Minibinder variants against an Erysipelotrichales flavodoxin domain-containing protein

Target sequence, possibly one domain of the protein: MNKTLILYKSKYGSAAKYAAWLNEALQGDIKSLDAFDYNFNDYDQIVLIGGIYAGGIAGIKKLKKHMSALTAKKLVVLAVGASPYDKAAVSKLKAQNLQEMSGIPLFYARGAYDEQKMKLIDRTLCKALRKSLTKKDPAEFEPWMKALAEADDGSYDWSDSSQLAPLIEYLKVSMQ

Starting minibinder, 73 residues: GEDEIERVFTEKDPEKKEKLLEKQLKKYQKDGQMKKFLKEVMGSPDIDPDDPNFEEKKHKRVLEKLKKLKEEQ

The two are predicted to dock like this:
Amino acid sequence: MNKTLILYKSKYGSAAKYAAWLNEALQGDIKSLDAFDYNFNDYDQIVLIGGIYAGGIAGIKKLKKHMSALTAKKLVVLAVGASPYDKAAVSKLKAQNLQEMSGIPLFYARGAYDEQKMKLIDRTLCKALRKSLTKKDPAEFEPWMKALAEADDGSYDWSDSSQLAPLIEYLKVSMQ
Amino acid sequence: GEDEIERVFTEKDPEKKEKLLEKQLKKYQKDGQMKKFLKEVMGSPDIDPDDPNFEEKKHKRVLEKLKKLKEEQ
């Protein structure tokens, strides 16, 4: 019996939303990584949904500590960030976070941006950056700049369940 | 100077701290300087997001990069 465990971790909530949407298709179990006991025995397939903070995927290092329990399991990672999809940026994210786990696929979905939910330093940096972009040529924007420009009054939610389609396709094929 | 940058991070009142940081960032908002600063703060992810000291370590990284940005003027 192939059973899926969906583990989520984020500071600002988007990963939990994607976990719920993903589970509508998979009908597995959803657990917060912070409350999980790291008993994988009932599961054949593990999905980590982690928010991206300063280029790190939340939850990755905690799972790395339990790799011996995961060697017989299929592990897949969904990273949630504010930037529009960019192949080079996602490849860099994978290299930075999954170097020792290079055979594990990484998927990407856009989450949300909300300055009011950020900690003080992050909020101040992002506000200053967003305001500075009004003076720049949009043709020169990198993906993170595009996200800030789209959130021109300090917040935007790009979350959409359709972004899960490639991950769902991958997981359903793997369940066969 | 550097004392102004350090004051940003030693200030305990959140509202004053935010304004002090905004003032420092405004000094360095030339095209190349702000883009380079952002790459160095946002693109150097050696800080574990799950670390209980994540915010303190990020504060120190921002301080370090602000000092570097000032030296390049």

The site on this flavodoxin domain-containing protein has a helical face, where Leu120, Ile121, Leu125, Leu129 and Trp144 lie among charged residues, and a loop region that includes Lys11 and Tyr53 to Gly59. The starting binder meets the helical face mainly with helices 2, 3 and 4, while its loop between helices 3 and 4 reaches the target's loops. All structures and binding effects here are computed, and confirming them would take experiments. Substitutions are always in the binder, and the starting design is the first running best.

Step 1 makes Pro14Phe and Glu18Phe in helix 2, and the variant is predicted to bind worse. Pro14 only grazes target Leu120, whereas Glu18 rests on target Leu120 and Thr124 and forms a salt bridge with Lys127. Phenylalanine cannot keep that bridge, but the variant has no reliable modelled pose, so the cause stays open.

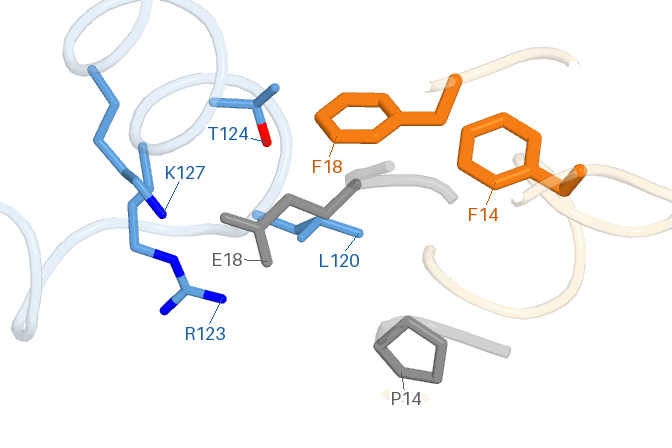
Glu18Phe and Pro14Phe are laid onto the earlier pose near target Leu120, Thr124 and Lys127, with old side chains gray, new ones orange and target residues blue. Here and below, any dashes link polar atoms that lie close in one sampled model; the text counts only contacts that most of the models share.

Step 2 pairs Glu22Arg in helix 2 with Val62Phe in helix 4, for a large predicted loss. Glu22 forms a salt bridge with target Lys127, and Val62 sits against target Leu125. The variant cannot be placed with confidence. Arginine may turn an attraction into repulsion, and the ring may be too bulky for the space valine fills.

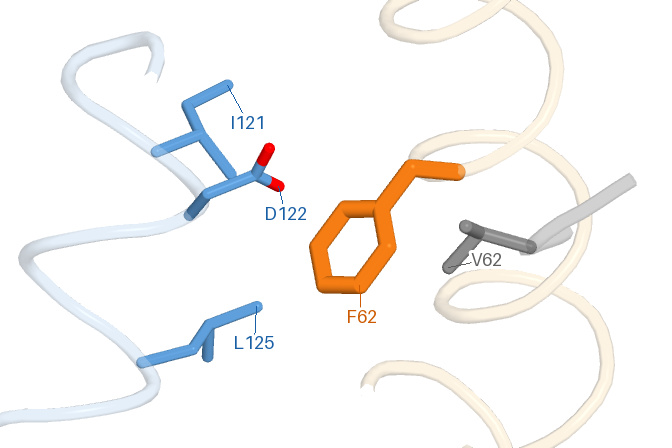
Val62Phe is shown with target Ile121, Asp122 and Leu125.

Step 3 combines Glu18Lys in helix 2 with Leu38Phe in helix 3, and the modelled interface improves greatly. Lys18 keeps target Leu120 but gives up Thr124 and the Lys127 bridge. Where Leu38 reaches only target Leu129, Phe38 spreads across Leu125, Ala128 and Leu129. Binder Lys39 also gains target Trp144, and binder His59 hydrogen-bonds to target Asp122. Fuller coverage of the hydrophobic face is a plausible cause, though the substitutions are not tested apart. Both enter the running best.

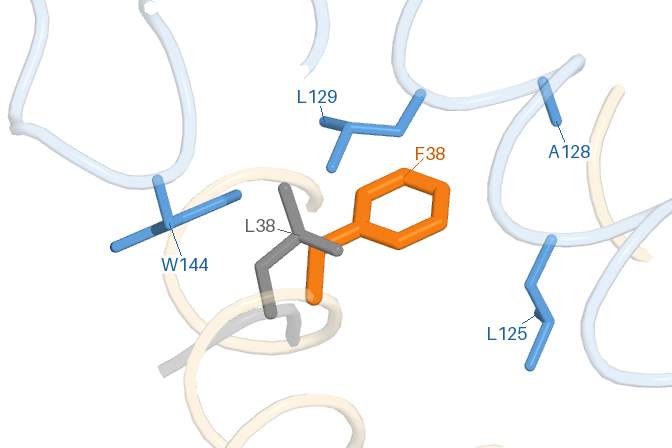
Leu38Phe is shown with target Leu125, Ala128, Leu129 and Trp144.

Step 4 puts Pro45Leu and Asp46Glu in the binder's loop and is computed to be unfavorable. Position 45 trades target Gln96 for packing and a backbone hydrogen bond with Ala54, while position 46 stays marginal. Binder Ser44 loses its own backbone bond to target Ala54, so that bond is merely relocated. Removing proline may also loosen the loop.

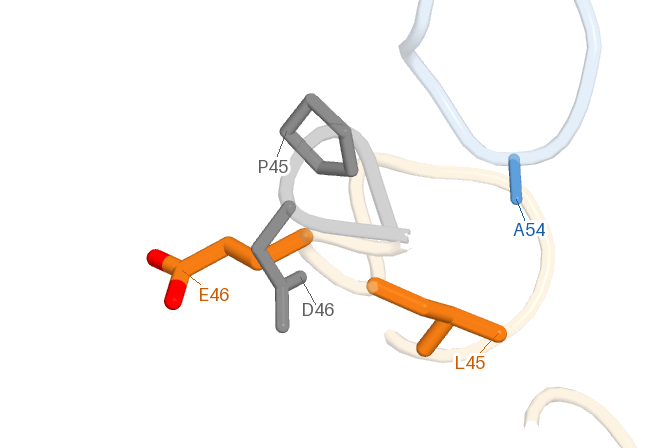
Pro45Leu and Asp46Glu appear beside target Ala54, with the old binder laid onto the new pose.

Step 5 tries Pro14Phe with Pro45Asn, a pair expected to hurt badly. In the running best, Pro14 skims target Leu120 and Pro45 lies against target Gln96. No dependable pose emerges for the variant. Proline restricts the backbone, so losing that restraint at either position could contribute.

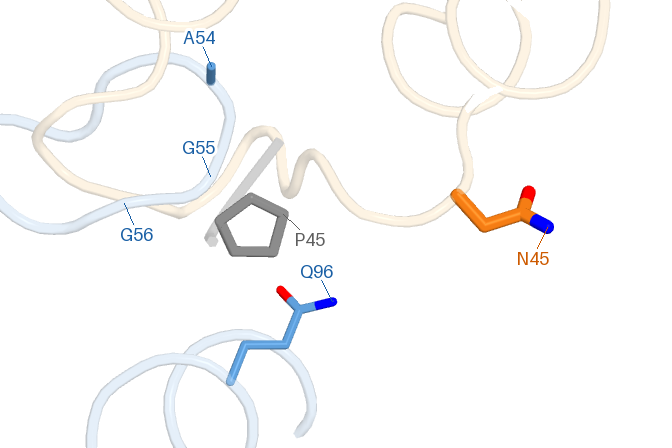
Pro45Asn is laid onto the earlier pose near target Ala54, Gly55, Gly56 and Gln96.

Step 6 makes Lys18Arg and Phe38Trp, and the variant is predicted to bind far worse. Arg18 meets target Leu120 just as lysine does. Trp38 keeps target Leu125 and Leu129 but exchanges Ala128 for Trp144, while binder Lys39 loses Trp144 and binder Ser44 loses its bond to target Ala54. The larger indole may displace its neighbors, although a cost from arginine cannot be excluded.

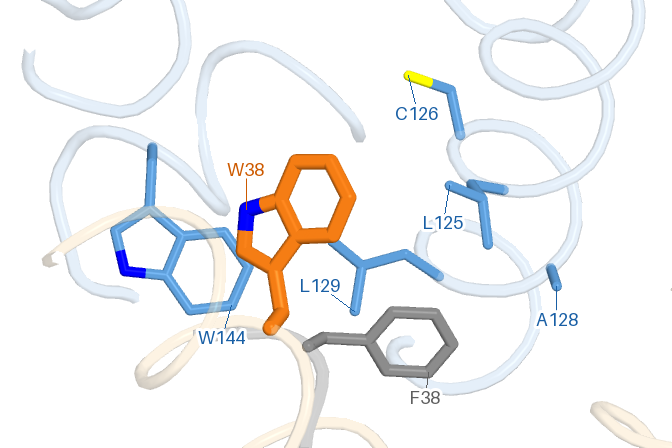
Phe38Trp is shown among target Leu125, Cys126, Ala128, Leu129 and Trp144.

Step 7 brings Leu21Lys in helix 2 and Gly43Tyr in the loop, and the modelled interface deteriorates sharply. Leu21 nestles against target Ile121, Thr124 and Leu125, while Gly43 hardly reaches target Ala54. The variant's placement is uncertain. Burying a charge on that largely nonpolar patch is probably costly, and tyrosine may also crowd the loop.

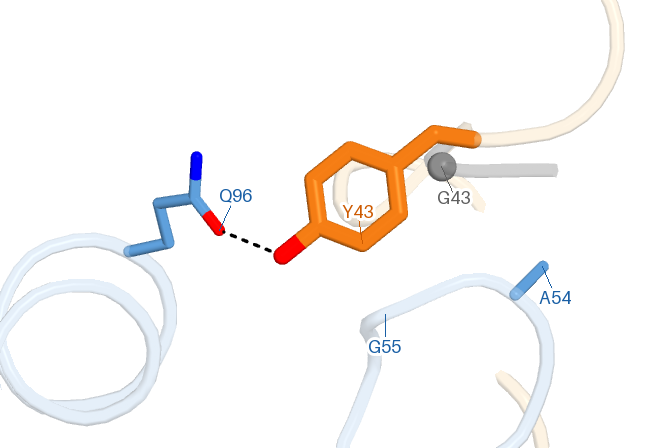
Gly43Tyr is shown near target Ala54, Gly55 and Gln96.

Step 8 tests Leu21Phe alone, and predicted binding is about unchanged. The ring covers the same target Ile121, Thr124 and Leu125 as leucine. Elsewhere, gains and losses appear to offset: binder Met34 picks up target Ala128 and Leu129, for example, while binder Val62 leaves target Leu125. The position seems to tolerate a larger hydrophobe without profiting, and the running best keeps Leu21.

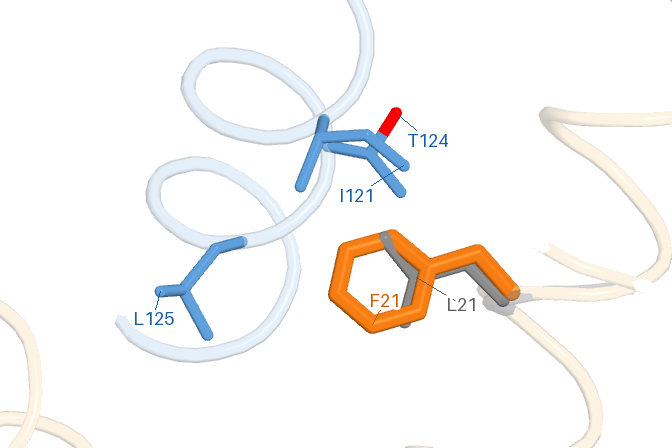
Leu21Phe is shown with target Ile121, Thr124 and Leu125.

Step 9 joins Gln29Ile in helix 2 to Phe37Leu in helix 3 and is computed to be roughly neutral. Neither side chain at 29 holds a lasting target contact. Leu37 nearly lets go of target Leu125, which Phe37 leans on, but binder Met34 gains target Ala128 and Leu129, and binder Phe38 gains target Cys126, perhaps compensating. Neither substitution is kept.

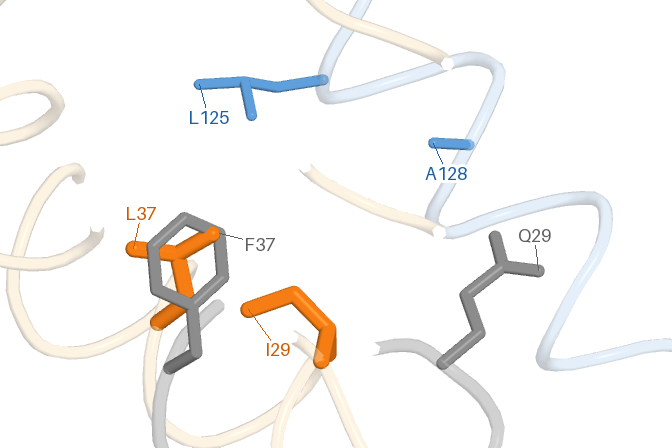
Phe37Leu and Gln29Ile appear with target Leu125 and Ala128.

Step 10 tests Lys35Ile alone in helix 3, giving a predicted gain. Lys35 forms a salt bridge with target Glu142 and touches Met145. Ile35 drops the bridge but fits against target Leu133, Lys136, Trp144 and Met145. Binder Met34 adds target Leu129 and Ser132, though binder Phe38 loses Leu125. Burying nonpolar surface here seems to be worth more than an ion pair that competes with water. Ile35 joins the running best.

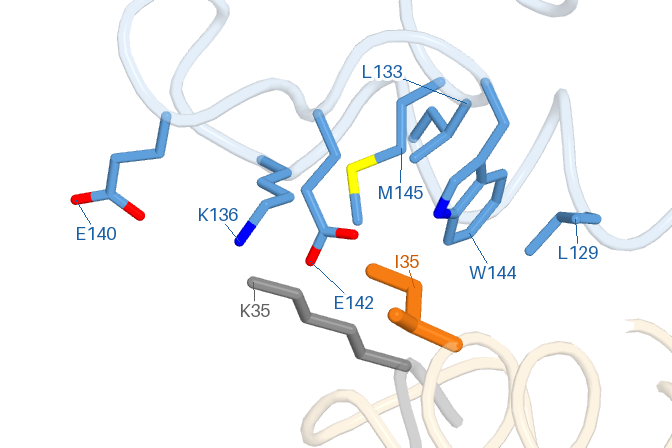
Lys35Ile is shown with target Leu133, Lys136, Glu142, Trp144 and Met145.

Step 11 places Gly43Met and Ser44Lys in the loop, and the pair is expected to help. Gly43, whose backbone by now hydrogen-bonds to target Gln96, gives way to a methionine lying against target Trp144. Position 44 only brushes target Ala54 before and after. Binder Ile35 gains target Leu129, and binder Phe38 gains target Leu125 and Cys126. Flexible methionine may complete a hydrophobic cluster around the target's indole, but its share is not isolated. Both substitutions are carried forward.

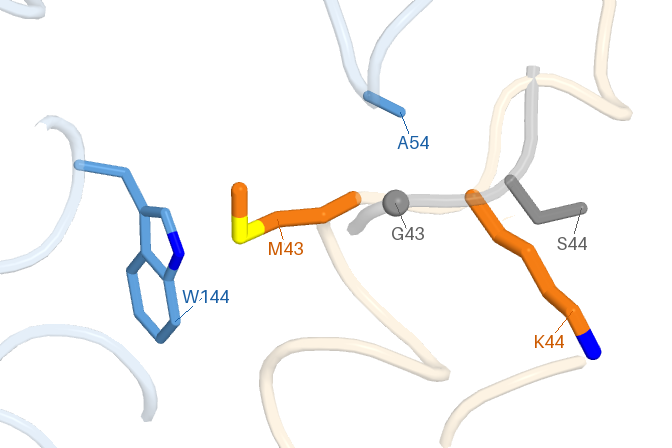
Gly43Met and Ser44Lys appear with target Ala54 and Trp144.

Step 12 makes Pro14Leu and Ile35His and is computed to be strongly unfavorable. Leu14 reaches target Ile121, but binder Phe9 and Lys17 both lose that residue. His35 touches only target Met145, abandoning isoleucine's contacts with Leu129, Leu133, Lys136 and Trp144. The polar ring probably suits this patch poorly, though the disturbance around target Ile121 may matter too.

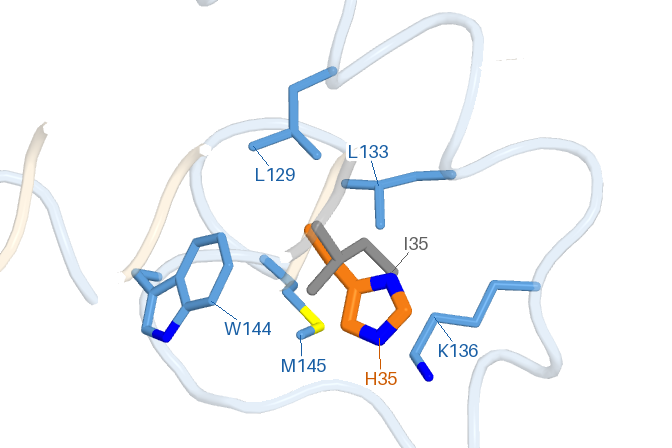
Ile35His is shown among target Leu129, Leu133, Lys136, Trp144 and Met145.

Step 13 combines Leu25Phe in helix 2 with Arg61Tyr in helix 4, and the predicted loss is large. Phe25 adds target Thr124 to leucine's Leu125 and Ala128, while neither residue at binder position 61 consistently meets the target. Binder Phe38, Met42 and Pro45 lose target Cys126, Asp122 and Gly55, respectively. The ring at 25 might wedge the surfaces apart, but the contacts do not clearly explain so large an effect.

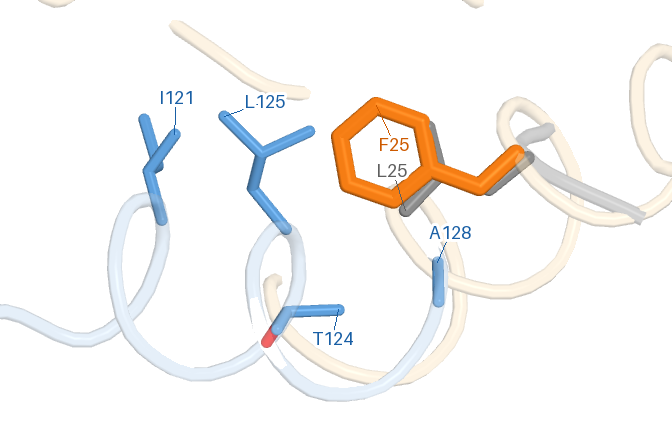
Leu25Phe is shown with target Ile121, Thr124, Leu125 and Ala128.

Step 14 pairs Lys17Leu in helix 2 with Ile35Phe, and the variant is predicted to bind worse. Lys17 spans target Leu120 and Ile121, whereas Leu17 holds only Leu120. Phe35 retains isoleucine's partners and adds target Ser132 and Met145, yet binder Phe38 comes off target Leu125 and Cys126. Broader contact at one position may thus come at a neighbor's expense, although either substitution could be responsible.

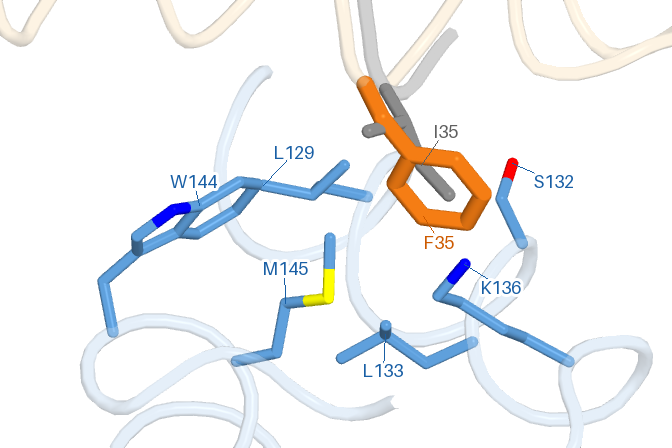
Ile35Phe is shown with target Leu129, Ser132, Leu133, Lys136, Trp144 and Met145.

Step 15 makes Phe38Val in helix 3 and Pro49Tyr in the loop, and the modelled interface deteriorates severely. Phe38 by now reaches target Leu125, Cys126, Leu129, Trp144 and Leu148, of which valine keeps only Leu129. Tyr49 retains target Tyr53 and Ala58, leaves Gly56 and lies along Lys9 and Lys11. Binder Asp50 gains a salt bridge to target Lys9 but loses Ala58 and Gly59. An underfilled hydrophobic pocket is a likely cost, possibly compounded by the rearranged loop contacts.

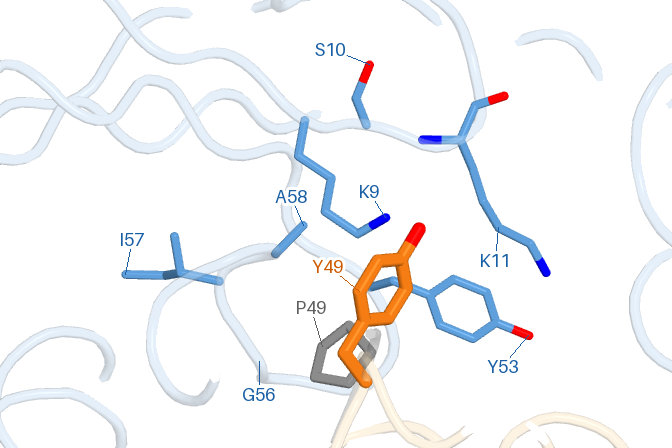
Pro49Tyr is shown with target Lys9, Lys11, Tyr53, Gly56 and Ala58.

Step 16 introduces Asp50Arg in the loop and His59Arg in helix 4, which together are expected to hurt greatly. Asp50 contacts target Ala58 and Lys62 and hydrogen-bonds to the backbone of target Gly59. Arg50 finds a salt bridge with target Asp34 but sits near the like charges of Lys9 and Lys62. Arg59 disengages, losing histidine's packing against target Lys119 and Ile121 and its hydrogen bond to Asp122. Both repulsion and lost hydrogen bonds plausibly contribute.

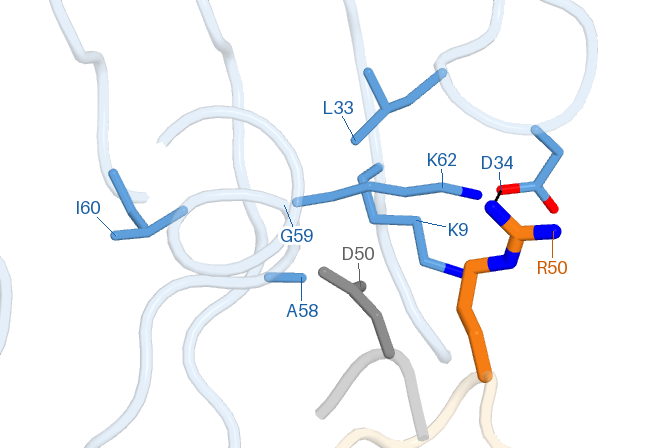
Asp50Arg is shown with target Lys9, Asp34, Ala58, Gly59 and Lys62.

The overall best is the design from step 11, carrying Glu18Lys, Lys35Ile, Leu38Phe, Gly43Met and Ser44Lys. It is predicted to bind far better than the start, and its interface is modelled with confidence.

Final sequence: GEDEIERVFTEKDPEKKKKLLEKQLKKYQKDGQMIKFFKEVMMKPDIDPDDPNFEEKKHKRVLEKLKKLKEEQ

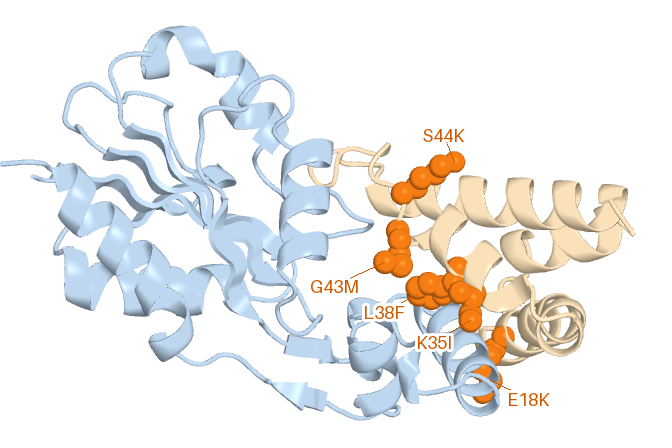
The whole final complex shows the target in pale blue and the binder in pale orange, with side chains that differ from the start as orange spheres.

The predictions favor a binder that covers the target's hydrophobic surface around Leu125, Leu129 and Trp144 with closely fitted nonpolar side chains: isoleucine at 35, phenylalanine at 38 and methionine at 43. Only the benefit of Ile35 is isolated, since the others arrive in pairs. Size appears to matter at 38, where designs with valine, leucine or tryptophan all fare worse. Along target Leu120 to Ala128, the favored binder keeps Lys17 and Leu25, with either leucine or phenylalanine at 21.

Around that core, the predictions favor retaining binder Pro45 and Pro49 against the target's loops, an acidic Asp50 near target Lys9 and Lys62, and His59 as a hydrogen-bond partner for target Asp122. With the caution that the evidence comes largely from paired substitutions, they argue against polar or charged residues at binder positions 21 and 35, arginine at 22, 50 and 59, and added aromatic bulk at 25, 35 and 62.